# Shaping a minibinder for the CysO-cysteine peptidase

The binder covers a surface of the bacterial CysO-cysteine peptidase made up of an exposed helix, nearby loops and parts of strands, where nonpolar and charged side chains mingle. The binder has 64 residues and meets this surface with two helices.

Target sequence: MKLLLPTELAEAIRTHAQEEYPHECCGALLGREEGEQRFVAQVIRLANERTEERERRFFVSPEQVLRVERQASREGLLLLGFYHSHPDHPAIPSEYDRQHALPWYSYLIVSVRQGIPAEIRSWRLREDRSQFDEETLFQQEPSP

Starting binder: QNEERERRIRFLEKKIERFLKLAKFLAEQAEKDPEKAKPYQEVLEELAKLMEEYLEEIERERRR

Backbone model:
Amino acid sequence: MKLLLPTELAEAIRTHAQEEYPHECCGALLGREEGEQRFVAQVIRLANERTEERERRFFVSPEQVLRVERQASREGLLLLGFYHSHPDHPAIPSEYDRQHALPWYSYLIVSVRQGIPAEIRSWRLREDRSQFDEETLFQQEPSP
Amino acid sequence: QNEERERRIRFLEKKIERFLKLAKFLAEQAEKDPEKAKPYQEVLEELAKLMEEYLEEIERERRR
């Protein structure tokens, strides 16, 4: 499993995560899929609408998924998955992430340590929802 | 060209497959939590409309 993330999109994700620190940010990944490889073409910032909960946690509602799917269709792209940030925590899925993720999507996590974006890692939940498997992330510039 | 038509059909089929999996997940969640039933029903209806649109487009591509 591989995810190709253009450098400028990786920087856009890092900037978003830094702007929202110490709070979690989230967004959607749109692109193309060929076999087991996914190619991110566009990222979309999303509002974390569940901020009233005691623990500020990433949550993408079914309505947000539908809106992003409609946008993806207009662009001729697939919804590949989502990104979110982990302020002062590693780029590893939490139990909350596992309970709220869907197996078909890529989940990109960016760690932000003391306000500075750090590692970005990508994950996919197994079909039985038992655990995440790490997805190989390639950061490169798009070909002309 | 036939390759472009086939690629578009596969793209739409993949979207429908993912929507069916999402619909199953939402239905299961709504069954477990009554407060999710109504808002998830509305999303499920919208997903059904999108899938119908994709199915109609696949039929159009197959006739070309």

All structures and outcomes here are predictions, with no laboratory measurements behind them. Each trial makes one or more swaps in the parent, the best binder so far, and is compared with it.

## Trial 1

What does F11D, in the binder's first helix, do?

Predicted binding is unchanged, so the parent stays. Phenylalanine lies against the target's G76, L77 and L78, whereas aspartate reaches only L78. A new contact between binder R18 and target W104 may offset the loss.

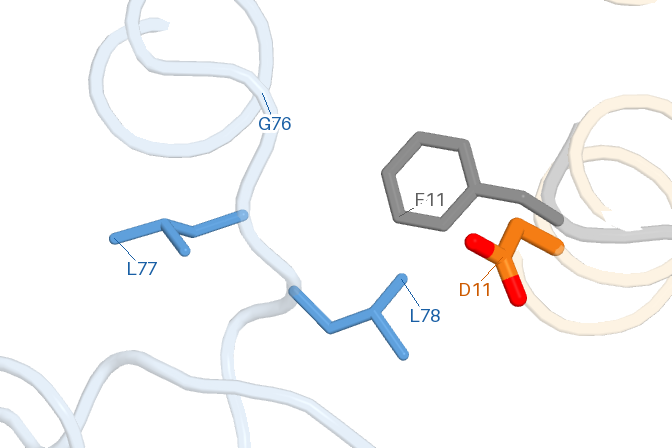
F11D beside target G76, L77 and L78, with the old side chain gray, the new one orange and target residues blue. Throughout, dashed lines are the polar contacts of just the one model drawn; some don't hold up in repeat predictions, and the text doesn't count them.

## Trial 2

How does F25H, farther along that helix, fare?

It ranks about level and is not kept. Histidine retains the contact with target L102 but loses R129, suggesting that a smaller, more polar ring is adequate here.

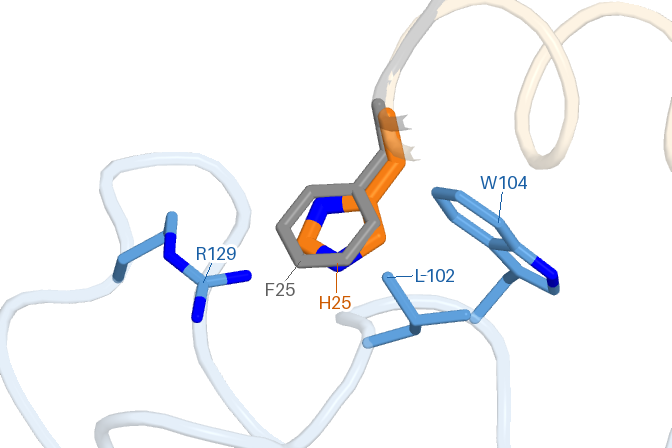
F25H with target L102, W104 and R129.

## Trial 3

What follows from L50Q in the second helix?

Predicted affinity holds steady, and leucine remains. Leucine rests on target R70, while glutamine finds no lasting partner, and binder R18 gains target W104. The nonpolar contact with R70 seems to contribute little.

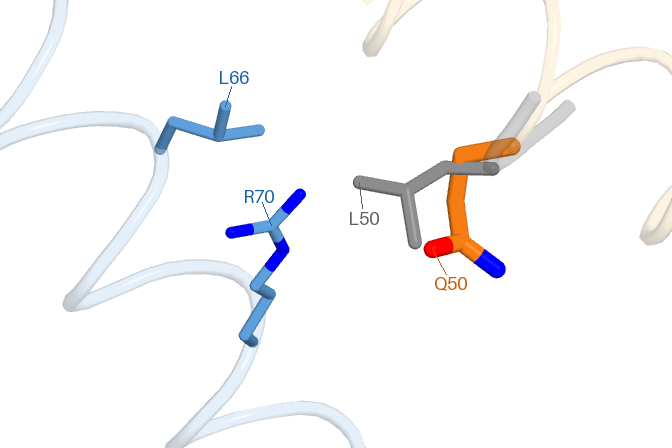
L50Q with target L66 and R70.

## Trial 4

Does L22M, in the first helix, alter the ranking?

Not appreciably, so it is set aside. Leucine only grazes target V65, L102 and W104, and the flexible methionine settles against V65 and L102. Closer contact alone need not raise predicted affinity.

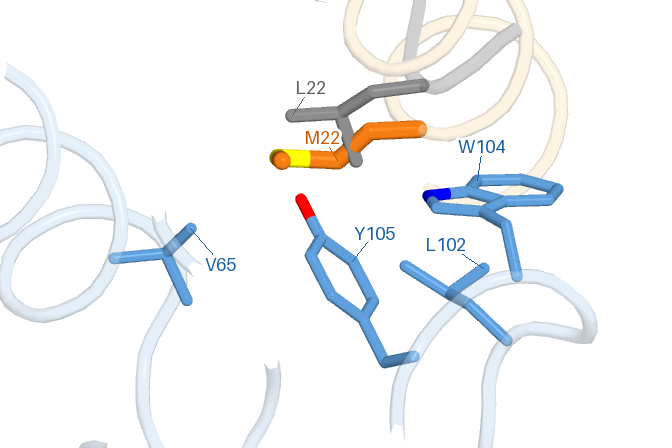
L22M with target V65, L102, W104 and Y105.

## Trial 5

What is the effect of L47K in the second helix?

Predicted binding is reduced, and the swap is dropped. Leucine merely brushes target L66, yet the lysine variant cannot be placed reliably. So light a contact hardly explains this; perhaps a charge disturbs the packing of the binder's helices.

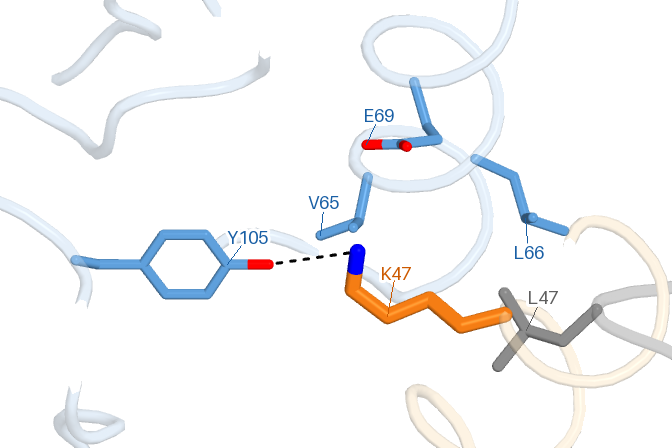
L47K with target V65, L66, E69 and Y105.

## Trial 6

How does L50D compare with the parent?

It ranks far better and becomes the new parent. Where leucine simply leaned on target R70, aspartate forms a salt bridge with it. Since neutral glutamine made no difference, the negative charge is the likely cause.

Elsewhere, the backbone of binder E46 gains a hydrogen bond to R70, and binder F25 reaches target P103 and W104. Binder F19 and L26 part from target E69 and P62, respectively.

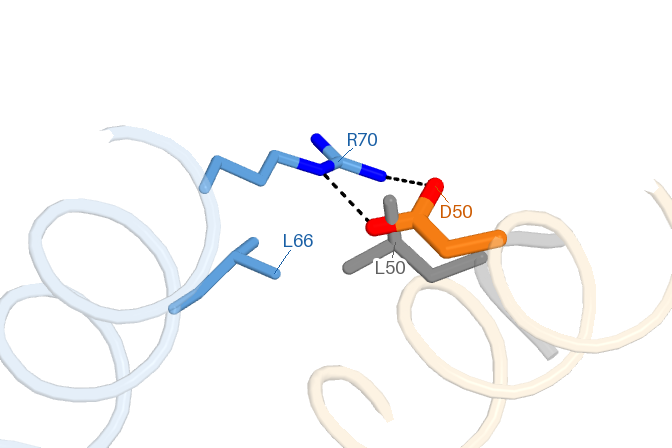
L50D with target L66 and R70.

## Trial 7

What happens with F11D+F25P+P39V, spanning both helices?

Predicted binding is greatly reduced, and all three are discarded. In the parent, F11 covers target G76 to L78, F25 meets target L102 to W104 and R129, and P39 touches target P62. The variant has no dependable bound arrangement. Proline may break the first helix, but its share cannot be separated from the others'.

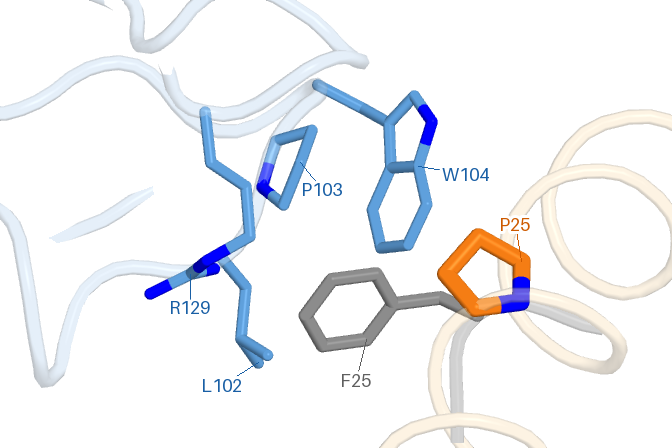
F25P, with the variant overlaid on the parent's pose, beside target L102, P103, W104 and R129.

## Trial 8

What comes of K15R in the first helix?

Predicted affinity is lower, so lysine stays. Arginine still touches target S73 and hydrogen-bonds to the L77 backbone, but loses the salt bridge with E69, the hydrogen bond to S73 and the contact with L78. Although the charge is the same, its broader tip probably fits this spot less well.

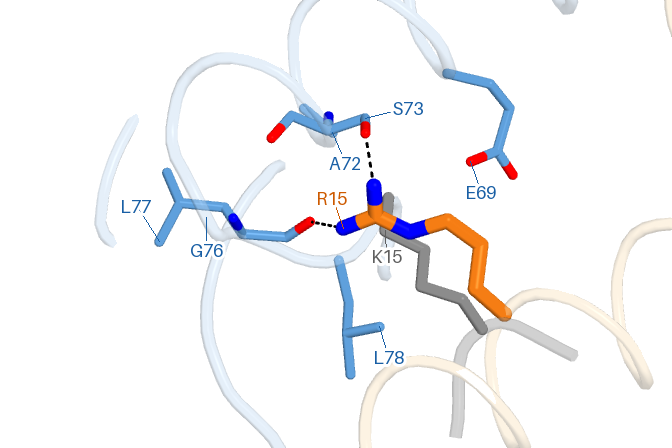
K15R with target E69, S73, L77 and L78.

## Trial 9

Where does F11S rank?

It ranks worse and is not adopted. Serine keeps no stable hold on target G76, L77 or L78. The binder shifts, and its K14 and K15 lose their salt bridges with target E33 and E69. The ring may help seat the first helix in this parent, although the starting design tolerated aspartate, which still reached L78.

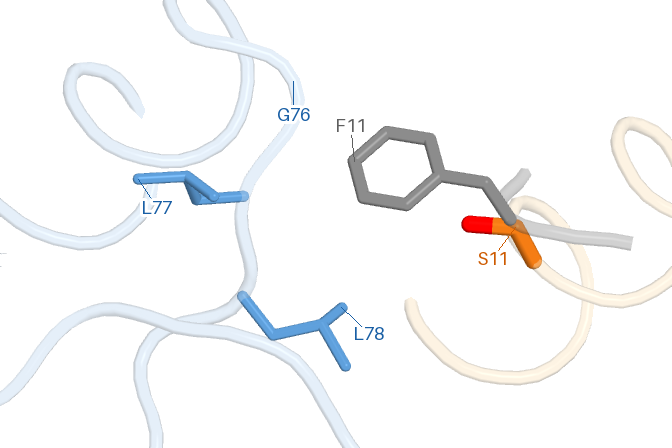
F11S with target G76, L77 and L78.

## Trial 10

What does F11Y do at the same position?

Predicted binding is about the same, leaving the parent in place. Tyrosine preserves the contacts with target G76, L77 and L78 and adds a hydrogen bond to the L77 backbone. Binder K15 loses its own bond to that backbone and its contact with L78, so the changes may cancel.

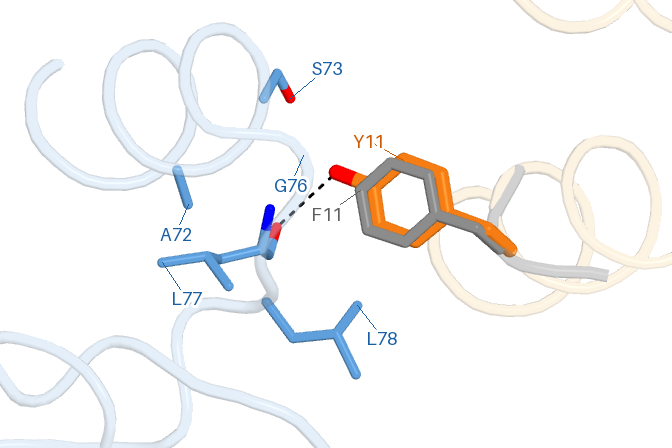
F11Y with target S73, G76, L77 and L78.

## Trial 11

How does K14R+R18V+L22Y, all in the first helix, turn out?

Predicted binding is improved, and all three swaps carry forward. R14 keeps lysine's salt bridge with target E33 and contact with L78, and adds W104, though it lies near the positive R38. V18 gives up arginine's bridge to E33 and hydrogen bond to the target L79 backbone, but escapes R38 and nestles against target W104 and Y105. Y22 adds target V65 to leucine's contact with L102.

Binder K21 also gains a salt bridge with target E127, while binder F25 leaves target P103 and W104. Better coverage of nonpolar surface may explain the gain, but no single swap can take the credit.

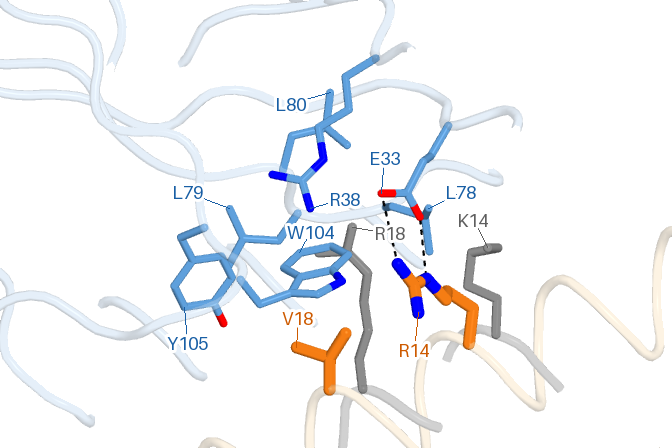
R18V and K14R with target E33, R38, L78, W104 and Y105.

## Trial 12

What is expected of R14Y?

It is expected to reduce affinity sharply, and arginine stays. Tyrosine retains target L78 but loses W104 and the salt bridge with E33. With valine now at binder position 18, that bridge has no backup, which probably outweighs any relief from repulsion by target R38.

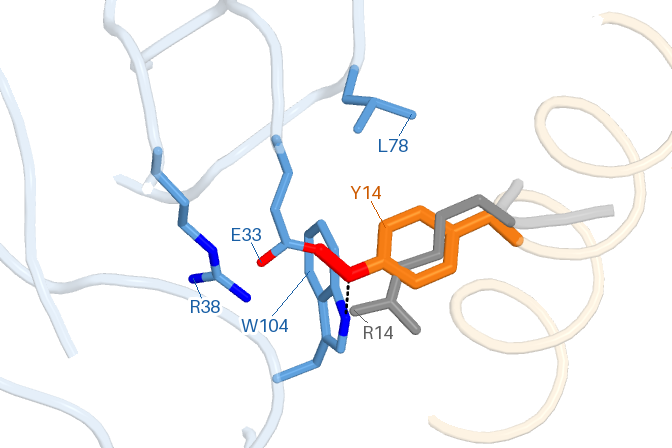
R14Y with target E33, R38, L78 and W104.

## Trial 13

Does F25M change predicted affinity?

It lowers it, so phenylalanine remains. Methionine holds target L102 but not R129, and binder L26 and V43 lose target P62 and E63, respectively. Histidine lost R129 without penalty in an earlier parent, so ring shape or these other losses may matter more.

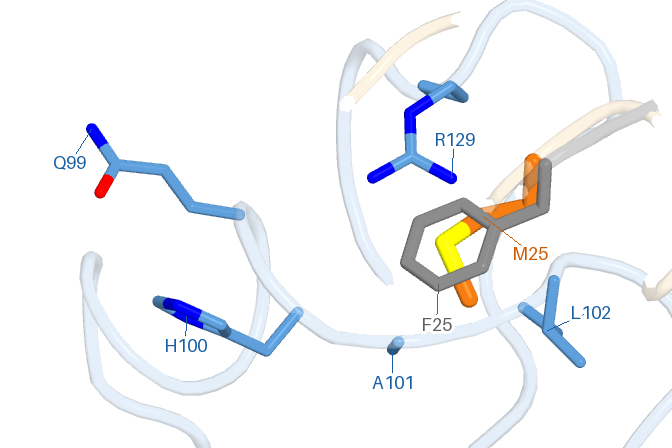
F25M with target H100, L102 and R129.

## Trial 14

How does E46R, in the second helix, fare?

The variant ranks worse and is dropped. Both side chains touch target L66, but the salt bridge and backbone hydrogen bond to target R70 give way to neighboring positive charges. A new bridge with target E63 apparently cannot compensate.

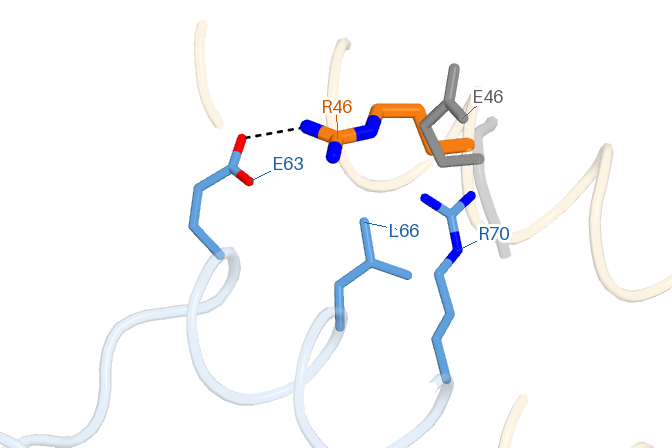
E46R with target E63, L66 and R70.

## Trial 15

What results from F11L?

Predicted affinity is higher, making this the new parent. Leucine keeps target G76 and L78 while releasing L77. Binder K21 gains target L102, binder Y54 hydrogen-bonds to target E69, and binder R14 no longer sits near target R38, although binder K15 loses target S73. A smaller nonpolar side chain may let the whole interface settle more comfortably.

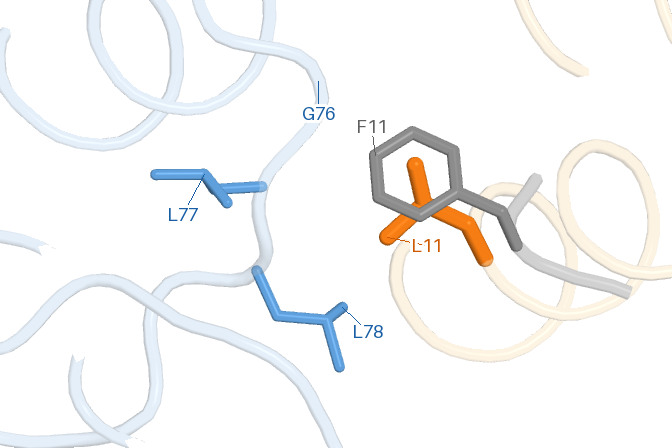
F11L with target G76, L77 and L78.

## Trial 16

What does E46G do to this parent?

Predicted binding is reduced, and glutamate is retained. Lacking a side chain, glycine forfeits the salt bridge with target R70 and scarcely reaches L66. Binder K21, F25 and L47 also lose contacts, and glycine's flexibility may loosen the helix.

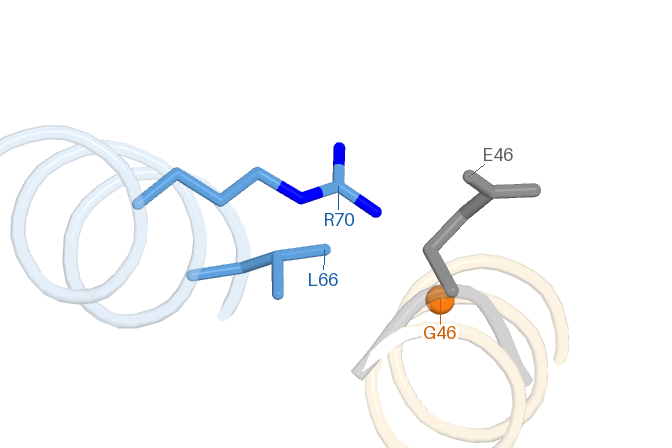
E46G with target L66 and R70.

## Trial 17

Where does V43F+E46A+L47N, all in the second helix, rank?

It ranks far worse, and the parent stands. F43 adds target L66 to valine's contacts with P62 and E63. However, A46 loses the bridge to target R70 and most contact with L66, while N47 keeps L66 but loses target E69. Binder D50 also lies less snugly against R70. Earlier trials make positions 46 and 47 plausible culprits, but none of these swaps is tested alone.

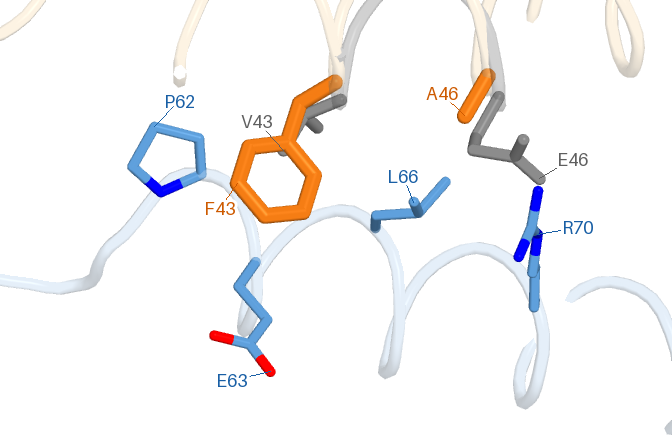
V43F and E46A with target P62, E63, L66 and R70.

## What this target wants from a binder

The best design, from trial 15, carries F11L+K14R+R18V+L22Y+L50D. It ranks far better than the start, and its interface is predicted with confidence.

Final binder: QNEERERRIRLLERKIEVFLKYAKFLAEQAEKDPEKAKPYQEVLEELAKDMEEYLEEIERERRR

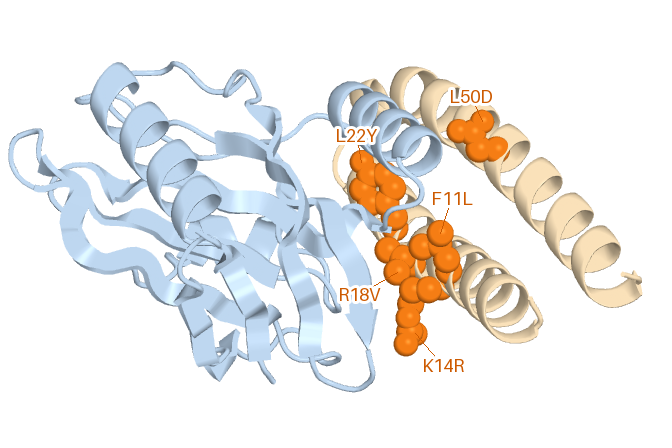
The final complex, with the target pale blue, the binder pale orange and side chains that differ from the start as orange spheres.

On the binder's second helix, the predictions favor acidic side chains at 46 and 50, both paired with target R70, and a nonpolar leucine at 47. Aspartate at 50 gives the largest gain.

On the first helix, they favor arginine at 14 facing target E33 and lysine at 15 facing target E69. Leucine suits position 11, against target G76 and L78, and a ring suits 25, beside target L102. Binder V18 and Y22 cover the target's W104, Y105, V65 and L102, though their benefit is seen only together with R14.

The predictions argue against positive charge at binder positions 46 or 47, glycine at 46, serine at 11 and, less certainly, proline at 25. They also discourage swaps that leave target E33 or E69 without a salt bridge, even one as conservative as lysine to arginine.